A helical surface that mixes greasy side chains with charged and polar ones sets a binder two tasks: covering the nonpolar atoms, and leaving the polar groups with water or a partner. The site on eukaryotic prefoldin subunit 6 posed this problem for a 64-residue minibinder. All structures and effects on binding here were computed, and none was tested experimentally.

Target sequence: MTPVPPWTVPLFIIIITMAAMETMRNQLEKKLKEFQGVQKDLQKTASTRNQLDVQLNENKIVKEELELLETDANVYKLTGPVLVKQDLEEAKANVGKRIEYIEGEIKRQDATIKDFEEKQEKSRKELTVLQQQFQQAQAKATGKA

Starting binder: MSRRERERRRDRRQNRRLYDLAQDAAEELAEYAEETGDPEALQAIDVLEAFMDVLEFLMKQDAQ

Structure prediction before any mutation:
Amino acid sequence: MTPVPPWTVPLFIIIITMAAMETMRNQLEKKLKEFQGVQKDLQKTASTRNQLDVQLNENKIVKEELELLETDANVYKLTGPVLVKQDLEEAKANVGKRIEYIEGEIKRQDATIKDFEEKQEKSRKELTVLQQQFQQAQAKATGKA
Amino acid sequence: MSRRERERRRDRRQNRRLYDLAQDAAEELAEYAEETGDPEALQAIDVLEAFMDVLEFLMKQDAQ
């Protein structure tokens, strides 16, 4: 910083104050956008988790119905426009594998949701502090008594 | 070191530079205010100190 002549100090005050306030405003806007991004990611992940939960319940119902069938029951699978007879034990095994896969996916989504919830809470706290600091700085710039 | 870690390091360095500049400006204004009692210089010092508090907060958050 070069030395400031005394008669230029009022202009220097205006310039440095305005630059500081603008910089703080830009930082606040950046943190707000980060918070909104985390919110959006959490909403998307929660929606995916809900879709998987619906699929899981549907497959559990199918598995329960298959388990109620007698060993000699005829089971058919619609393959394109054609009903094809299917081995009952193979049908049970396939549904079981699908359930296991979906349960694994839900577990991964739940972990991601927890991570996003932690990020959301941290971002909310940062934003609250920055808003308070900016308000205090703005009050100082416009007429602190 | 990941891309995110490099970005956080750059941001901290930039905020540190801004902090040092604000501190230098506040020191010059403090000398001026001591000689003149100018209330506008005192007000500017208060704003610069608030700005430095914001930068310090941001640097702490980026270090985590």

The binder had two helices, with the second making most of the contacts. Each mutant was made from and compared with the reference, the best design up to that point.

The Q43S+L48Y+F51L changes seemed to hurt predicted binding badly. Binder Q43 had hydrogen-bonded to the backbone of target K140 and A141, L48 had rested on target I16, and F51 had covered target A20, T23 and M24. The mutant could not be placed reliably, and no single change could be blamed.

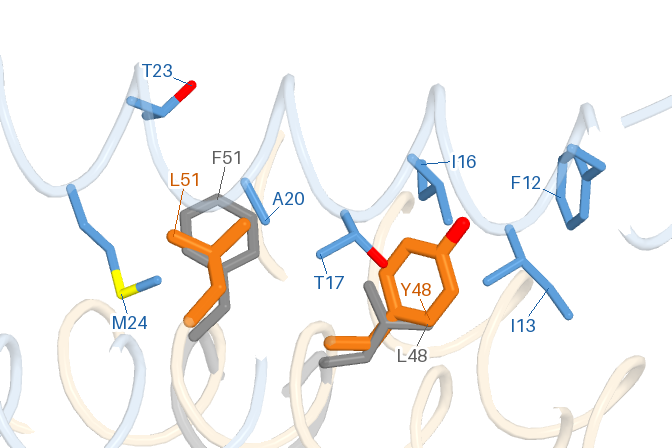
F51L and L48Y laid onto the reference pose near target I16, A20, T23 and M24, with old side chains gray, new ones orange and target residues blue. Each close-up shows one of several predicted models, with close polar atoms joined by dashes; only those that persist from model to model count as bonds in the text.

When L48A was applied to the binder, predicted binding went down sharply. Alanine lacks the reach that let leucine touch target I16, and no dependable complex emerged, suggesting that the starting design relied on this contact.

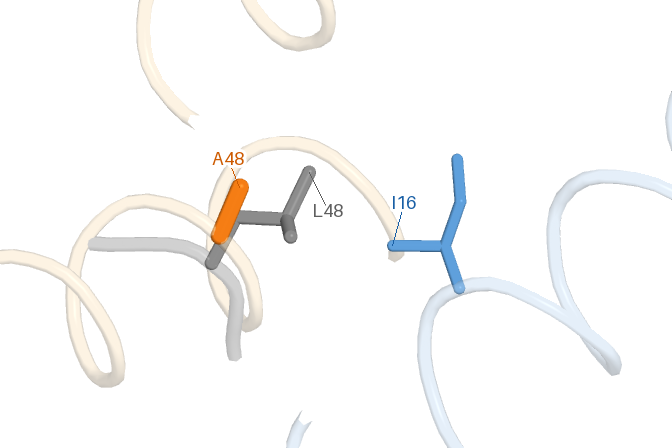
L48A beside target I16.

Taken together, N15M+F57M+Q64M appeared to disfavor modeled binding strongly. Binder F57 had lain against target E126, V129 and L130, while N15 and Q64 only grazed target Q27 and K122, respectively. Losing the ring was a plausible cause, but the changes were not separated and the mutant's placement was uncertain.

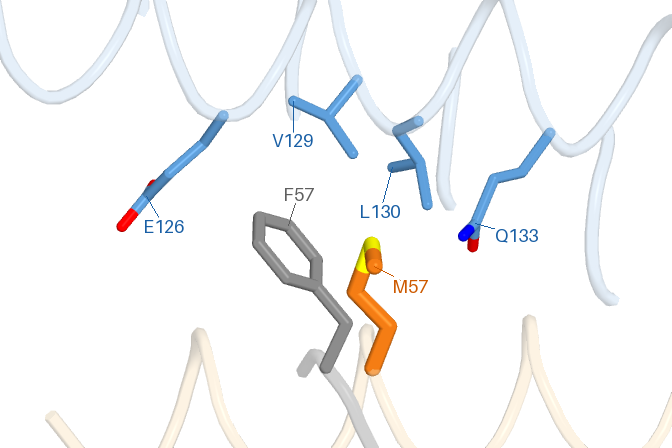
F57M near target E126, V129 and L130.

With F51Y, the binder was predicted to bind far less avidly. Tyrosine added a hydroxyl to the ring lying on target A20, T23 and M24. Burying that polar group may have been costly, though no trustworthy structure showed it.

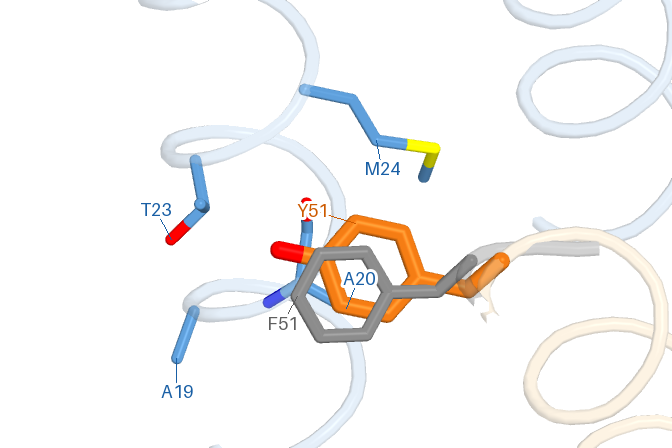
F51Y laid onto the reference pose near target A20, T23 and M24.

In the L48I+F51Y+V54T mutant, the computed association was much weaker than in the reference. The changes reshaped the side chain on target I16, repeated the tyrosine, and put a hydroxyl where binder V54 had met target M24 and Q133. No clear binding mode remained, as with F51Y alone, so little was learned about the other two.

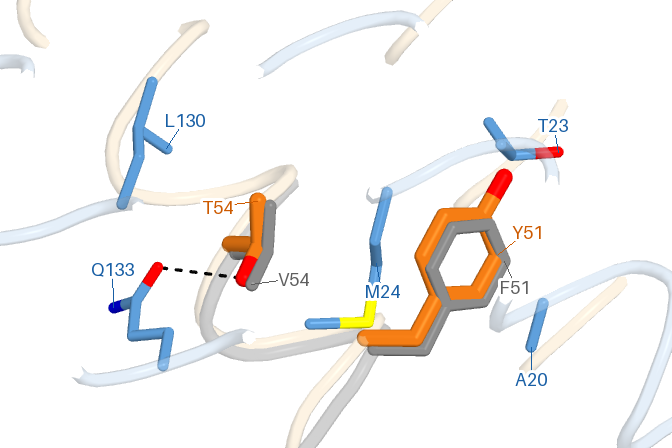
F51Y and V54T near target A20, T23, M24 and Q133.

Introduced into this binder, Q61K was a large setback for predicted binding. Binder Q61 had leaned on target E126, so lysine might have formed a salt bridge. Instead the complex became uncertain, which the contacts did not explain.

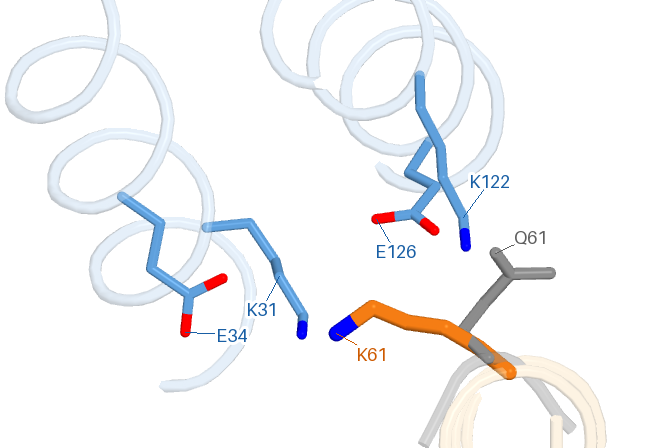
Q61K among target K31, E34, K122 and E126.

The D62P change seemed to hurt modeled binding severely, leaving no convincing placement. Binder D62 had only brushed target K31, so the likelier cause lay in the backbone: proline lacks the amide hydrogen that helices use for hydrogen bonding.

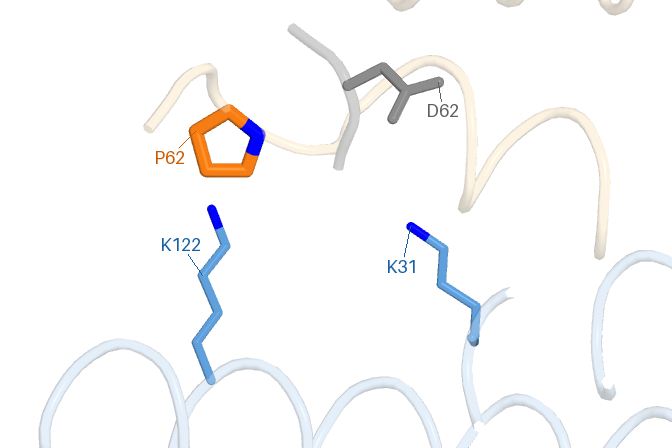
D62P laid onto the reference pose near target K31 and K122.

When Q43D+F57M+L58Y was applied, predicted binding dropped steeply, and the binder's position was left in doubt. Aspartate could not donate the hydrogen bonds that binder Q43 had made to the backbone of target K140 and A141. Methionine removed the ring from target E126, V129 and L130, and tyrosine added bulk where binder L58 had met target Q27 and L130. Any of these could have contributed.

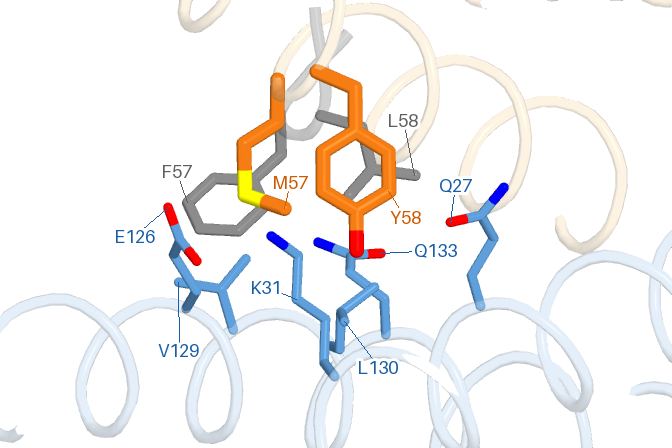
F57M and L58Y near target Q27, E126, V129 and L130.

Taken on its own, F51L appeared to favor predicted binding. Leucine kept the contacts with target A20, T23 and M24, and its smaller size perhaps let the helices settle better. Binder N15 gained a hydrogen bond to target Q27, L58 reached target K31, and L29 traded target F12 for I16, while binder A44 lost target I13. This mutant became the reference, although the same change had fared poorly alongside Q43S and L48Y.

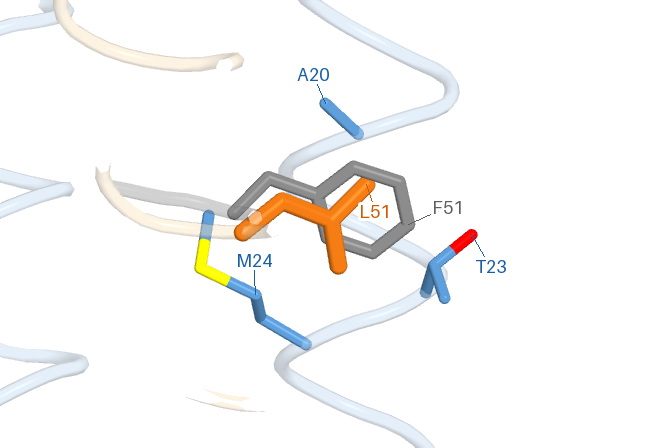
F51L against target A20, T23 and M24.

With E28G+L48A+V54F, the binder was expected to bind much as before, and the mutant was not kept. Binder position 28 had no steady contact either way, A48 lost target I16, and F54 kept target M24 while exchanging Q133 for Q27 and L130. Binder A25 and L29 picked up target I16 and F12, respectively. These gains, or the presence of L51, may have offset the previously damaging L48A.

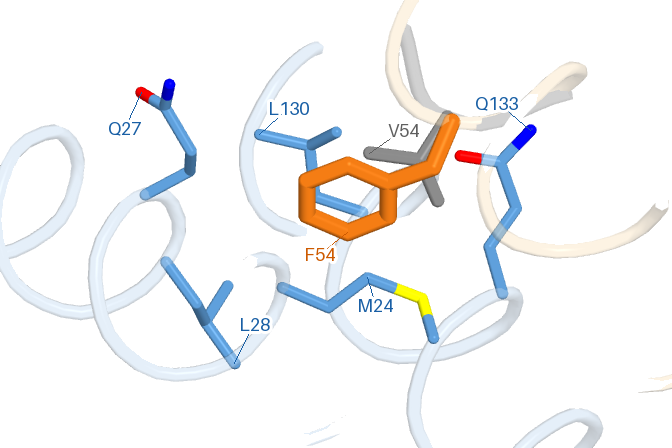
V54F among target M24, Q27, L130 and Q133.

In the D62N mutant, the modeled association was about as strong as in the reference, which stood. Removing the charge lost only a glancing contact with target K31, consistent with the earlier proline having disturbed the backbone.

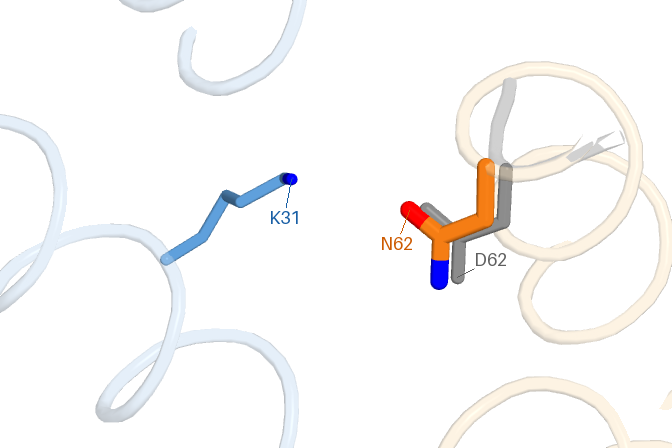
D62N near target K31.

Introduced into this binder, L21I was roughly neutral for predicted binding. Neither side chain touched the target consistently, and the mutant was set aside.

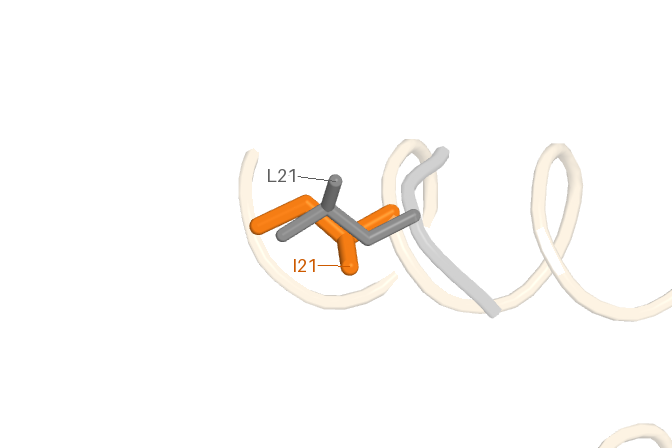
L21I, with no target residue close enough to draw.

The Y32F+L48M+F57H changes seemed to hurt predicted binding greatly. Binder F32 kept target I13 but lost V9, M48 added target A20 to I16, and binder L29 lost target I16. H57 merely skimmed target E126 and L130. The smaller, more polar ring probably covered this patch poorly, though its share of the loss was not isolated.

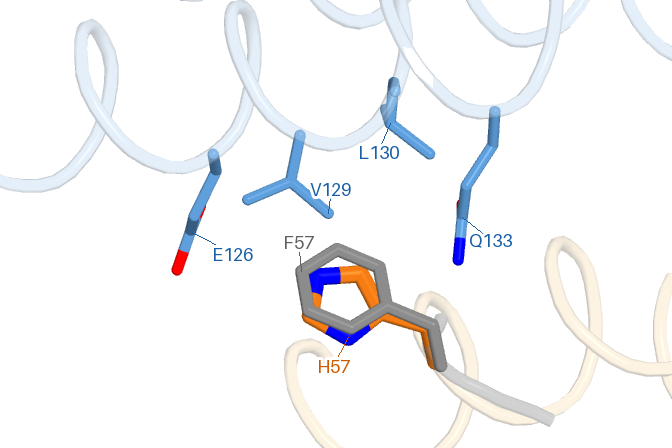
F57H near target E126, V129 and L130.

When L21I+L58M+Q61I was applied, predicted binding went up, and these changes joined F51L in the new reference. Binder I21 still had no steady contact, M58 kept target Q27 and L130 but released K31, and I61 stayed on target E126, possibly suiting its nonpolar stem. Elsewhere, binder V54 reached target Q27, D62 formed a salt bridge with target K30, and Q64 hydrogen-bonded to target K122. Since L21I alone had been neutral, the other two were likelier contributors, but neither was tested alone.

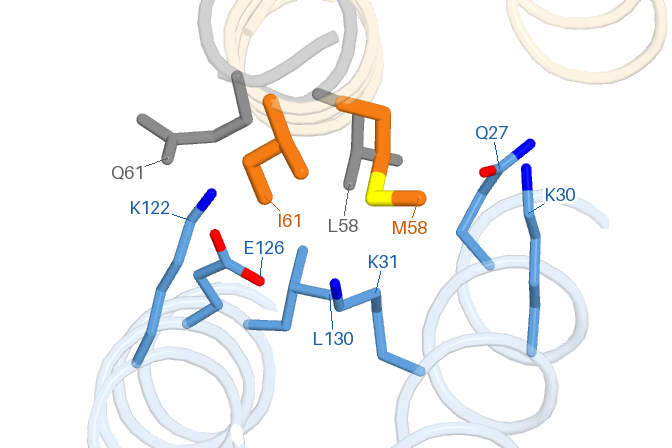
L58M and Q61I near target Q27, K31, E126 and L130.

Taken on its own, N15I appeared to disfavor computed binding heavily. Isoleucine still touched target Q27 but could not replace asparagine's hydrogen bond. The binder shifted, bringing L18 onto target A19 and T23 while pulling V47 off target T17 and M21, and L51 off target T23. The hydrogen bond may have helped keep the helices aligned.

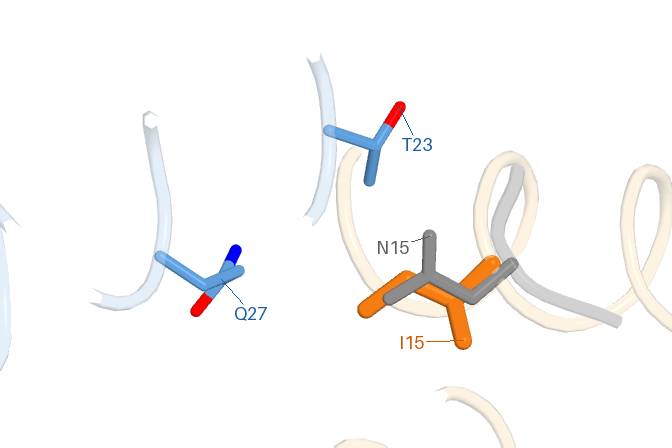
N15I near target T23 and Q27, with the old binder laid onto the new pose.

With L29K+E40R+L55D, the binder was predicted to bind far less avidly, and its position became unclear. Its L29 had covered target F12 and I16, E40 had grazed target I13, and L55 had rested on target Q27. Replacing two interface leucines with charges, which are costly to strip of water, was a plausible cause.

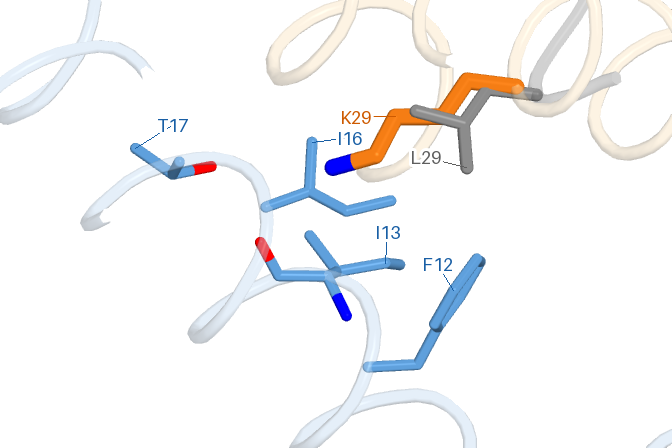
L29K laid onto the reference pose near target F12, I13 and I16.

In the V54P mutant, the modeled association was weaker than in the reference. Proline retained target M24 and Q133 but lost Q27. The binder moved, gaining contacts through L18 and I21 but losing N15's hydrogen bond and V47's packing against target T17 and M21. A distorted second helix could account for this.

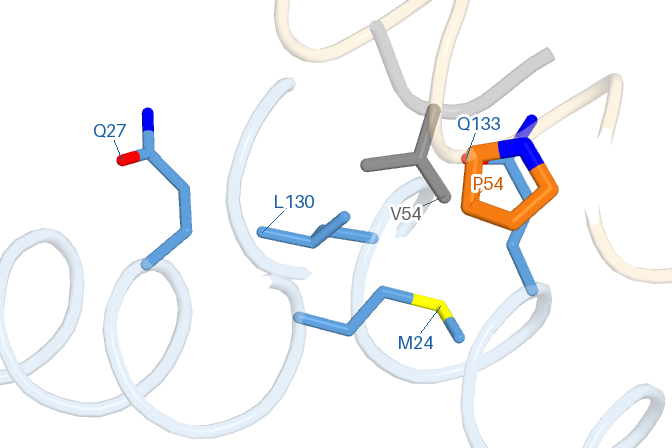
V54P near target M24, Q27 and Q133.

Introduced together, A25G+A44L+F57E was a major setback for predicted binding, with no reliable arrangement. Binder A25 had lacked a steady contact, and A44 had lightly touched target I13 and T17. Glycine may have loosened the helix, leucine may have crowded the interface, or glutamate, replacing the ring on target E126, V129 and L130, may have repelled E126.

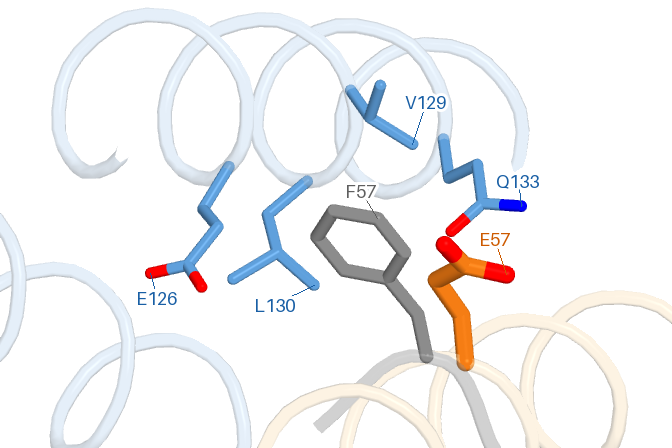
F57E near target E126, V129 and L130.

The best design carried L21I+F51L+L58M+Q61I. It was predicted to bind far better than the starting binder, with a confidently modeled interface.

Final binder: MSRRERERRRDRRQNRRLYDIAQDAAEELAEYAEETGDPEALQAIDVLEALMDVLEFMMKIDAQ

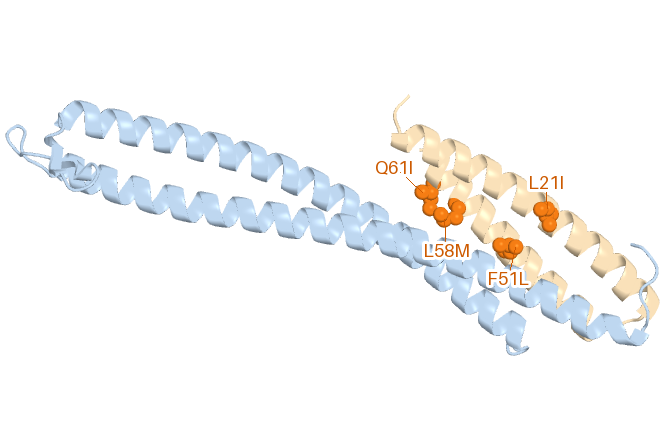
The final complex, with the target pale blue, the binder pale orange and the side chains changed from the start as orange spheres.

The predictions favored a nonpolar binder face: L29 and L48 around target I16, V47 on target T17 and M21, and V54 on target M24. At binder position 51, leucine did better than phenylalanine, and tyrosine much worse. Phenylalanine at 57 appeared to suit target E126, V129 and L130, since every mutant replacing it fared badly, though all carried other changes. Nearby, binder M58 and I61 were favored in combination.

Polar contacts bordered this face, from binder N15 to target Q27, Q43 to the target backbone at K140 and A141, D11 and D62 to target K30, and Q64 to target K122. The predictions argued against trading N15's hydrogen bond for nonpolar bulk, placing charges at packing positions, putting proline in the second helix, or shortening L48 without compensating contacts.